# Editing an antibody against a DUF5365 family protein

The target is a DUF5365 family protein from Bacillaceae, possibly one domain of it. The binder, an antibody Fv, meets a site made of helices and adjoining loops.

Target sequence: MKVVYASTPEQEKQIEELIAYFYSDIFPSYFTDEEITEMEENNILSKVEMYKHYNGTVKEAIQIITSLQVIIHIIETIQYKNVSEYHRTAFKKNISFLEKYSLSFPFQIDSFSLPKTNIISYYCKPNNQFLV

Starting antibody: VH: EVQLQQSGPELVQPGASVKISCKTSGYTFTESYVHWVKQSHGKSLEWIGGINSYNGGTSYKQSFKDKATLTVDKSSSTAYMELNSLTSEDSAVYYCATGNLDYWGQGTLVTVSA VL: DILLTQSPAILSVSPGERVSFSCRASQSVMFALHWFQQRINGSPRLLIEYIDHLMSGIPSRFSGSGSGTDFTLTINSVESEDIADYYCQQDWKLPLTFGSGTKLEIK

Folding the sequences together gives this model.
């Protein structure tokens, strides 16, 4: 019927780089080193767990890459925009998609919204990176 | 009903400063951002920066970092933008808007006399 | 900065016609592309967020499409109240940038 194309090493590398970006750039802005270590131990965004359920297709790779990028965009955008119903819906939808591949992301959008007590505001961030 | 009411037009001389106010109502001020946008006559819109109404944190477009200063007064639910060292290139309409750019003030015309 | 280029600069059409506004980004903005209307002497008005999500109170004759670098706003049957300038805007990367604008005129 239709041809199913295998995902490329470059697409799989991109998935791993996006996951690494959460751990190197996103999570340190919101969590302590101890909490981040605990996340790794609990398989939060675990590529090992993902590969157990990953069939190695281009369609799957693109879906995972897109969901990771959408979640990153929302987290970074709400640092200078209000959380809207679109943001809430898209955040939940893309988390649900990642969970289908055992990429656990057990956070509410409000975990990344502007903190009310001790936020350090920053000017324009380079690319998709945000400093707190 | 969300409303943003800006201060009136300003006619100023080169080198002066101006402070534009943006009084907000109809939503919780401290749970939002206020953005500022410049529109020169006959030209497109240019984002200046935004301010977190809760903690006063700011983000600026690099070209406005030394031109504009954004502040808030939580007690009056009012955001402010101060423009310094004005030149004729600063003559424009300046808008404030809510954080998702979904509600806008009426605009404040700033004219810098040649 | 991400440059948004709109074409054409001016659209002149008759009432009831279908019109399309083009917006091209200098690099991918993924889905983070929004559309604004600005009537003469008015403030900008958000029409569509995130490519195709129509804001509350916006007539259903407005729609959006596209992805990545190429985006389209469509009015399927233009009305006289639609006389305005139209801008695309991206928030994929700071600074936020707006397109060059397209003026809609009704004959």
């Amino acid at each position: 019927m239709k041809v199913v194309y295998a995902s490329t090493p470059e697409q799989e590398k991109q998935i791993e780089e996006l996951i690494a970006y959460f751990y190197s750039d996103i999570f340190p802005s919101y969590f302590t080193d101890e909490e981040i270590t605990e996340m790794e131990e609990n398989n939060i965004l675990s590529k090992v767990e993902m590969y157990k359920h990953y069939n190695g297709t281009v369609k799957e790779a693109i879906q995972i890459i897109t969901s990771l990028q959408v979640i990153i965009h929302i987290i970074e955008t709400i640092q200078y925009k209000n959380v809207s119903e679109y943001h809430r819906t898209a955040f939940k939808k893309n988390i649900s998609f990642l969970e289908k591949y055992s990429l656990s992301f057990p956070f509410q959008i409000d975990s990344f919204s502007l903190p009310k007590t001790n936020i350090i505001s920053y000017y324009c961030k380079p690319n998709n990176q945000f400093l707190v | 009903e969300v409303q943003l009411q800006q201060s009136g037009p300003e006619l100023v001389q080169p080198g002066a400063s101006v402070k534009i106010s943006c009084k907000t109502s109809g939503y919780t001020f401290t749970e939002s951002y206020v953005h500022w946008v410049k529109q020169s006559h006959g030209k497109s819109l240019e984002w200046i920066g935004g301010i977190n109404s809760y903690n006063g944190g700011t983000s600026y477009k690099q070209s406005f970092k030394d031109k504009a200063t954004l502040t808030v007064d939580k007690s009056s639910s009012t955001a402010y933008m101060e423009l310094n060292s004005l030149t004729s290139e600063d003559s424009a309409v300046y808008y404030c808007a809510t954080g998702n750019l979904d509600y806008w003030g009426q605009g404040t015309l700033v004219t810098v006399s040649a | 900065d991400i440059l948004l280029t709109q074409s054409p600069a001016i659209l002149s059409v008759s009432p009831g016609e279908r019109v399309s506004f083009s917006c091209r980004a200098s690099q991918s903005v993924m889905f983070a592309l929004h559309w604004f209307q600005q009537r003469i002497n008015g403030s900008p008005r958000l029409l569509i967020e995130y490519i195709d999500h129509l804001m509350s109170g916006i007539p259903s004759r407005f729609s959006g499409s596209g992805s990545g670098t190429d985006f389209t706003l469509t009015i399927n049957s233009v009305e006289s109240e639609d006389i305005a300038d139209y801008y695309c805007q991206q928030d994929w990367k700071l600074p936020l940038t707006f397109g060059s604008g397209t003026k809609l005129e009704i004959k």

HC and LC mark the antibody's heavy and light chains, each numbered sequentially, and CDRs are its binding loops. All structures and outcomes here come from computational prediction, not measurement. Each mutant is made from the best design so far and compared with it.

1. Is HC S32Y + HC Y33Q + LC F31S predicted to outperform the starting design? No, it falls far short and has no reliable pose. In the original, HC Ser32 hydrogen-bonds to target Asn82, HC Tyr33 lies along target residues 78–82, and LC Phe31 rests against target Val70, His73 and Tyr86. Losing two aromatic contacts probably hurts, though no edit is isolated.

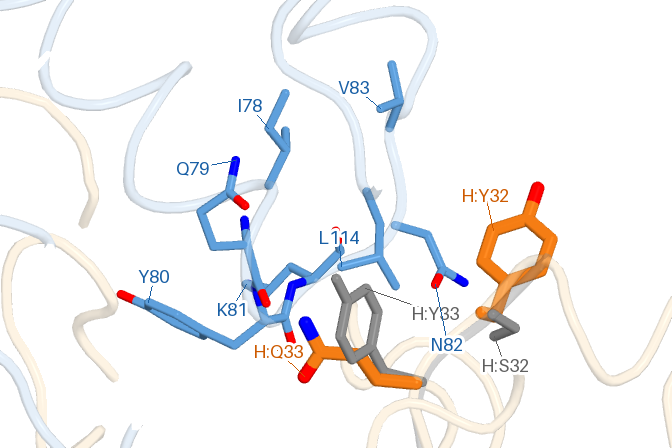
HC Y33Q + HC S32Y superimposed near target Ile78–Val83, with old side chains gray, new ones orange and target residues blue. Here and below, any dashes link polar atoms that lie close in one sampled model; the discussion ignores those that don't recur across predictions.

2. Does HC Y54D render the binder less effective in the model? No, it is about equally effective. This CDR-H2 tyrosine leans on target Lys116, while aspartate finds no lasting partner. The hydrogen bond from HC Ser32 to target Asn82 also disappears, so both contacts seem dispensable.

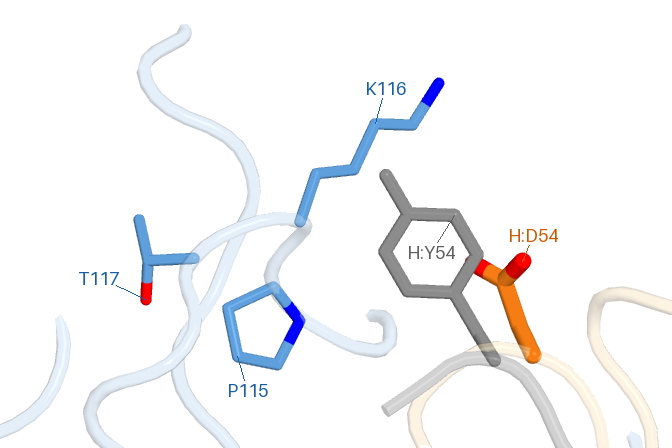
HC Y54D beside target Pro115, Lys116 and Thr117.

3. Is predicted binding diminished by HC Y33D? Yes, greatly, and the model cannot place the mutant with confidence. The CDR-H1 tyrosine hydrogen-bonds to the backbone of target Ile78 and Gln79 and presses against Tyr80, Lys81 and Leu114. Short, charged aspartate probably cannot cover that surface and may repel backbone carbonyls.

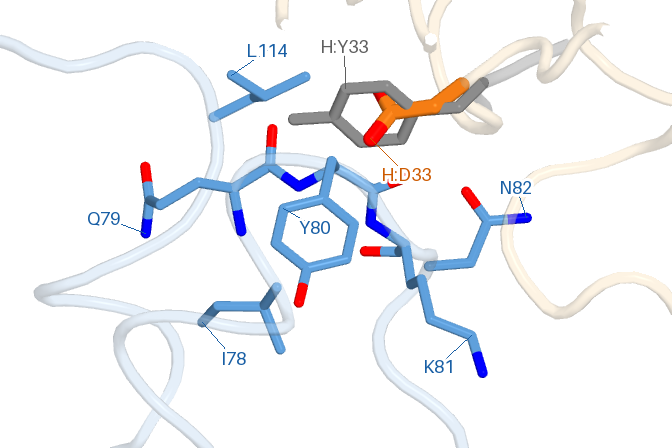
HC Y33D beside target Ile78–Asn82 and Leu114.

4. Is HC H35R + HC N52K + HC N55Q expected to bind about as well as the best design so far? No, far worse, with no dependable pose. HC His35 contacts target Tyr80 and hydrogen-bonds to its backbone, HC Asn52 meets target Leu114, and HC Asn55 only grazes the target. Long, charged replacements may crowd the site, but the blame cannot be divided.

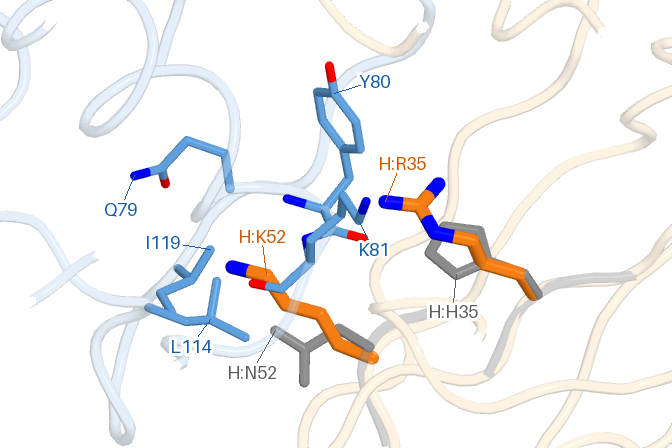
HC N52K + HC H35R superimposed near target Tyr80, Leu114 and Ile119.

5. Would LC Y50V bind less well, according to the model? Yes, much less well, and its placement becomes uncertain. This CDR-L2 tyrosine hydrogen-bonds to target His73 and His87 and nestles against Tyr86 and His87. Valine has neither ring nor hydroxyl, which likely explains the drop.

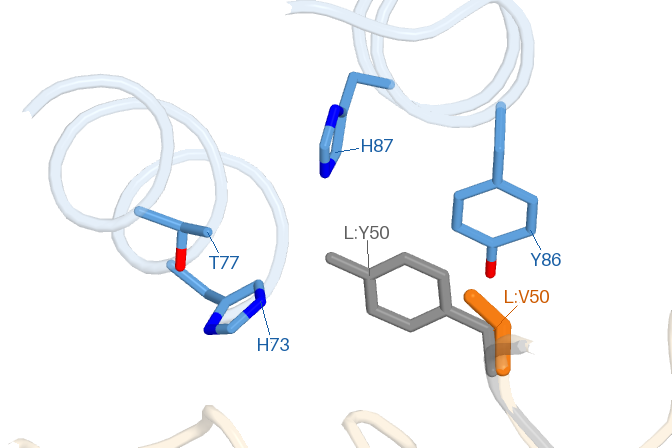
LC Y50V superimposed near target His73, Tyr86 and His87.

6. Does LC F31W + LC E49L + LC Y50R improve predicted binding? No, it is far worse, with no credible pose. LC Phe31 and Tyr50 both serve the target's His73 and Tyr86 patch, which framework residue LC Glu49 just brushes. Losing the tyrosine again is a plausible cause, though the other edits may contribute.

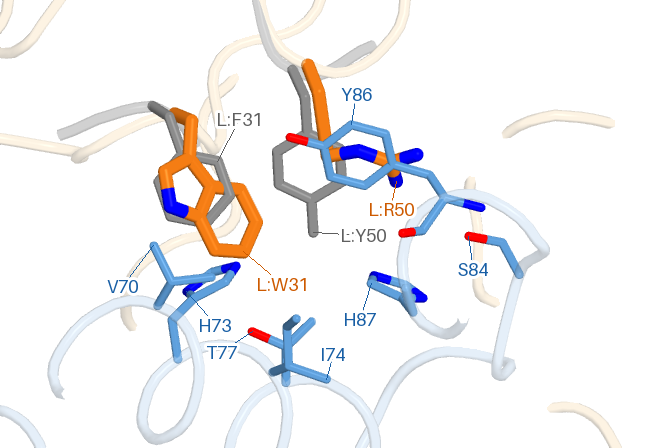
LC Y50R + LC F31W superimposed near target Val70, His73, Tyr86 and His87.

7. Is HC S32R + HC S59T + LC L96F predicted to outperform the best design so far? No, it is on par. HC Arg32 lies against target Asn82 instead of hydrogen-bonding to it, HC Thr59 gains contact with target Tyr80, and LC Phe96 keeps leucine's contact there. A new hydrogen bond to target Asn82 may help offset those lost to Ile78 and Tyr80.

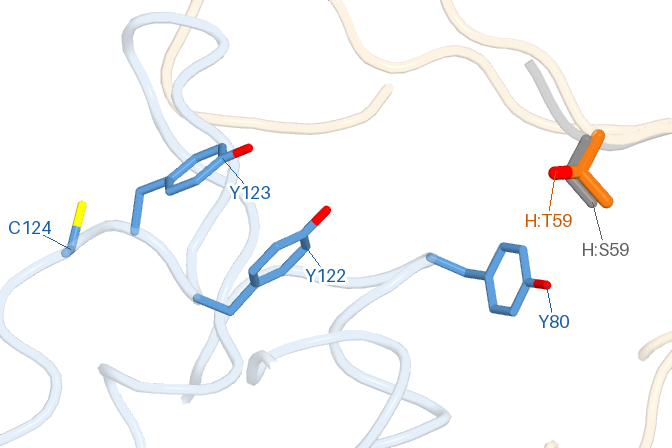
HC S59T beside target Tyr80 and Tyr122.

8. Does LC A32L make the binder less effective in the model? Yes, far less, leaving no trustworthy pose. The CDR-L1 alanine only skims target His73. Leucine probably needs more room than this spot offers, so a light contact need not mean free space.

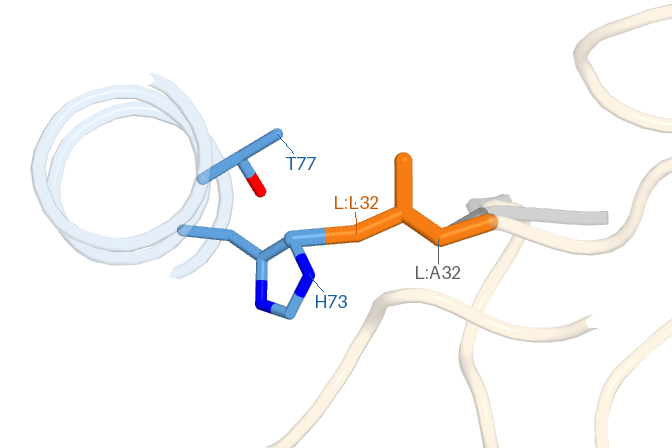
LC A32L beside target His73 and Thr77.

9. Is computed binding diminished by HC S59T + LC E49R + LC L94V? Yes, sharply, and the pose is unresolved. HC Thr59 was tolerated in mutant 7, so suspicion falls on the others. Valine shortens a CDR-L3 side chain touching target Tyr80, and arginine reverses a charge near target Tyr86.

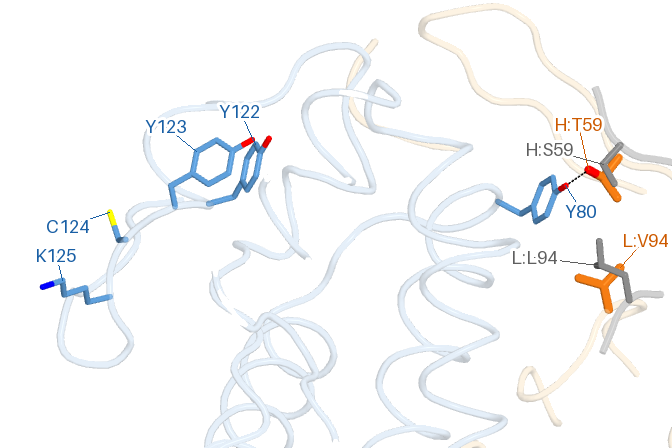
LC L94V + HC S59T near target Tyr80 and Tyr122–Lys125.

10. Are HC E31D + HC G57H + HC N100E and the best design so far expected to bind about equally? No, the mutant is far worse and cannot be placed reliably. HC Glu31 and Gly57 make little or no contact, while HC Asn100 hydrogen-bonds to the backbone of target Asn82. A longer, charged glutamate may fit poorly there, though it is not tested alone.

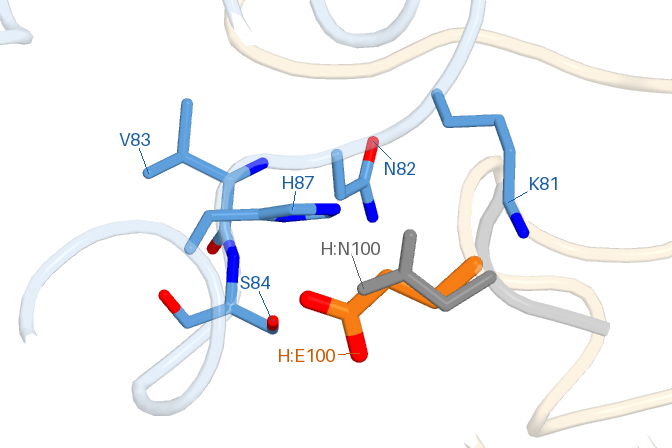
HC N100E beside target Lys81–Ser84 and His87.

11. Would HC Y33H bind less well, according to the model? No, it would bind better, and it becomes the best design so far. Histidine keeps the hydrogen bonds to target Gln79 and Asn82 and the packing along Gln79–Lys81, but gives up Ile78 and Leu114. Given aspartate's result, a ring seems valuable here, and the smaller one may sit more comfortably.

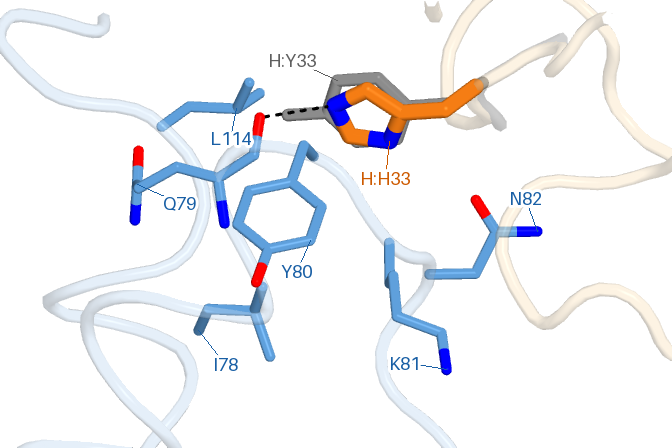
HC Y33H beside target Ile78–Asn82 and Leu114.

12. Does HC G99E improve predicted binding? No, binding falls steeply and no convincing pose remains. This CDR-H3 glycine sits just within reach of target Tyr80, Lys81 and Asn82. Glutamate might pair with the lysine, but there is probably no space for it.

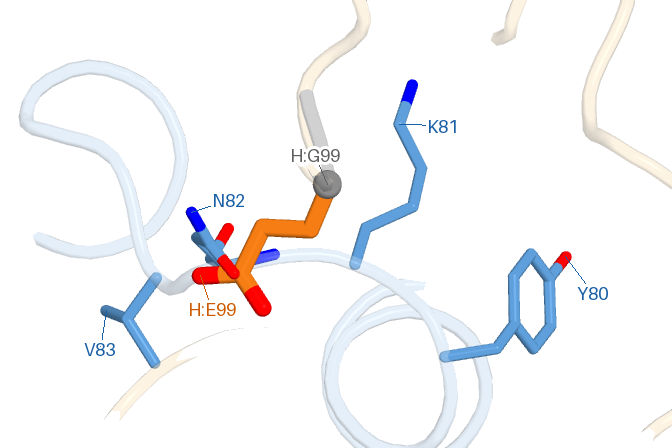
HC G99E superimposed near target Tyr80–Val83.

13. Is HC L101F + LC L33I + LC H53Y predicted to outperform the best design so far? Yes, and all three edits are carried forward. HC Phe101 reaches target Lys81, unlike leucine, LC Tyr53 keeps histidine's contact with target Tyr86, and LC residue 33 stays off the target. LC Glu49 gains a hydrogen bond to target Ser84 and LC Asp91 packs against target Lys81, while HC Asn100 loses its bond to target Asn82. Better enclosure of the lysine may help, but the edits share the credit.

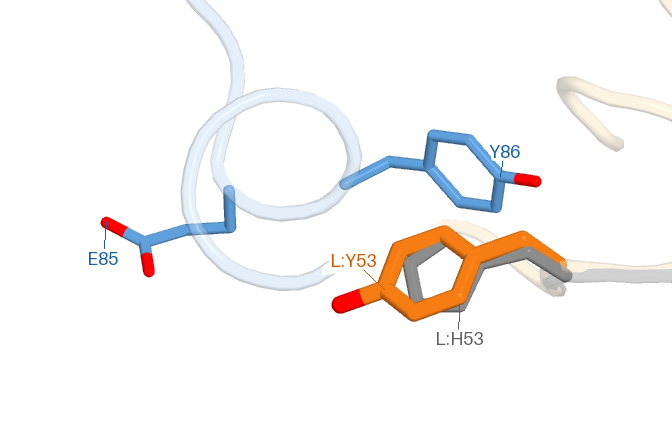
LC H53Y beside target Glu85 and Tyr86.

14. Does HC N55S + HC G99R + LC L94I render the binder less effective in the model? Yes, much less, without a settled pose. HC Asn55 is peripheral, LC Leu94 touches target Tyr80, and HC Gly99 now shares a backbone hydrogen bond with target Asn82. Both charges have now fared badly at HC position 99, suggesting crowding, although the other edits could matter.

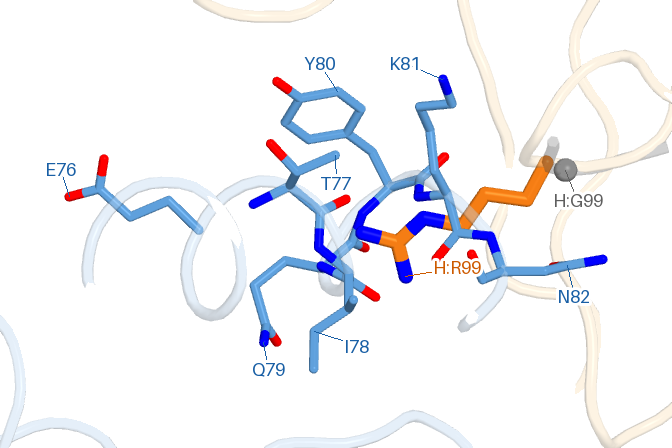
HC G99R superimposed near target Glu76–Asn82.

15. Is predicted binding diminished by HC V34T + HC G57K + LC V29L? No, it is enhanced, and this becomes the best design so far. None of the original residues holds the target steadily, and among the replacements only HC Lys57 brushes it, at Ile119. HC Ser32 loses its hydrogen bond to target Asn82. These contacts do not explain the gain.

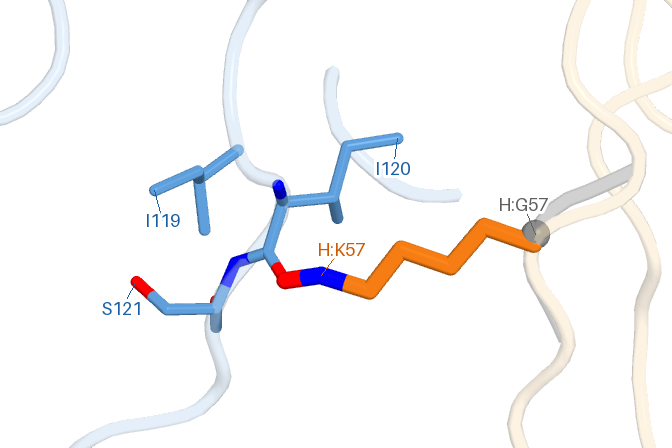
HC G57K superimposed near target Ile119–Ser121.

16. Is LC L96E expected to bind about as well as the best design so far? Yes, about equally, so it is not kept. Glutamate retains this CDR-L3 position's contact with target Tyr80 and adds a salt bridge to Lys81. LC Asp91 loses its backbone hydrogen bond to target Tyr80, which, with the cost of burying a charge, may cancel the benefit.

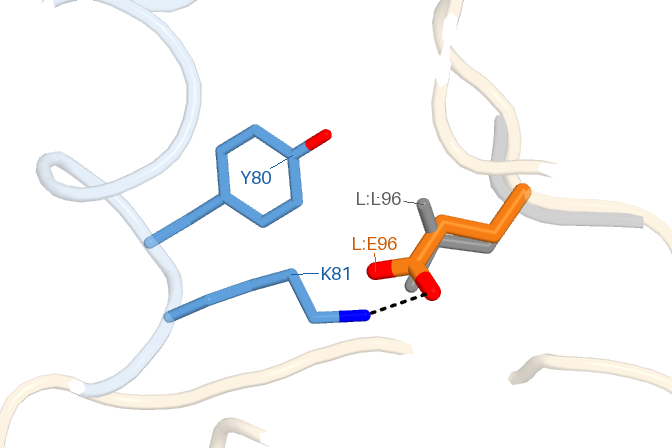
LC L96E superimposed near target Tyr80 and Lys81.

17. Would HC T98G + LC Y50L + LC D91T bind less well, according to the model? Yes, far less well, with no secure pose. HC Thr98 hardly meets the target, but leucine cannot make LC Tyr50's hydrogen bonds to target His73 and His87, and threonine cannot make LC Asp91's salt bridge to target Lys81. Either loss could be responsible.

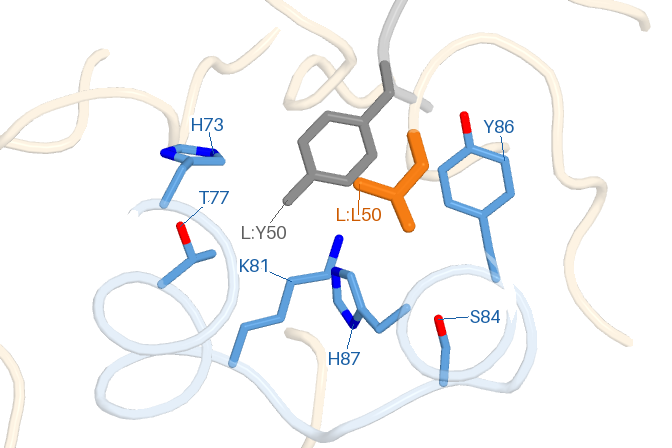
LC Y50L near target His73, Tyr86 and His87.

The best design overall is mutant 15, which carries HC Y33H + HC V34T + HC G57K + HC L101F + LC V29L + LC L33I + LC H53Y. It is predicted to bind far better than the start, with a confidently modelled interface.

Final antibody: VH: EVQLQQSGPELVQPGASVKISCKTSGYTFTESHTHWVKQSHGKSLEWIGGINSYNGKTSYKQSFKDKATLTVDKSSSTAYMELNSLTSEDSAVYYCATGNFDYWGQGTLVTVSA VL: DILLTQSPAILSVSPGERVSFSCRASQSLMFAIHWFQQRINGSPRLLIEYIDYLMSGIPSRFSGSGSGTDFTLTINSVESEDIADYYCQQDWKLPLTFGSGTKLEIK

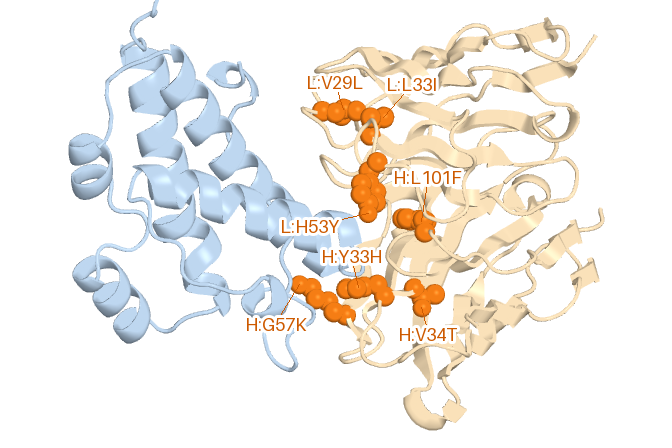
The final complex, with the target pale blue, the binder pale orange and changed side chains as orange spheres.

The predictions favor a binder that holds two patches. At target Gln79–Asn82, they favor histidines at HC 33 and 35 hydrogen-bonding to the backbone, and LC Leu94 against Tyr80, with some latitude at LC 96. Target Lys81 is met by acidic LC Asp91 and aromatic HC Phe101. At target His73, Tyr86 and His87, they favor aromatic rings: LC Phe31, Trp92, Tyr53 and especially Tyr50, whose hydroxyl offers hydrogen bonds.

They argue against aspartate at HC 33, replacing LC Tyr50, and adding bulk at HC Gly99 or LC Ala32, where small residues seem to let the two surfaces close together.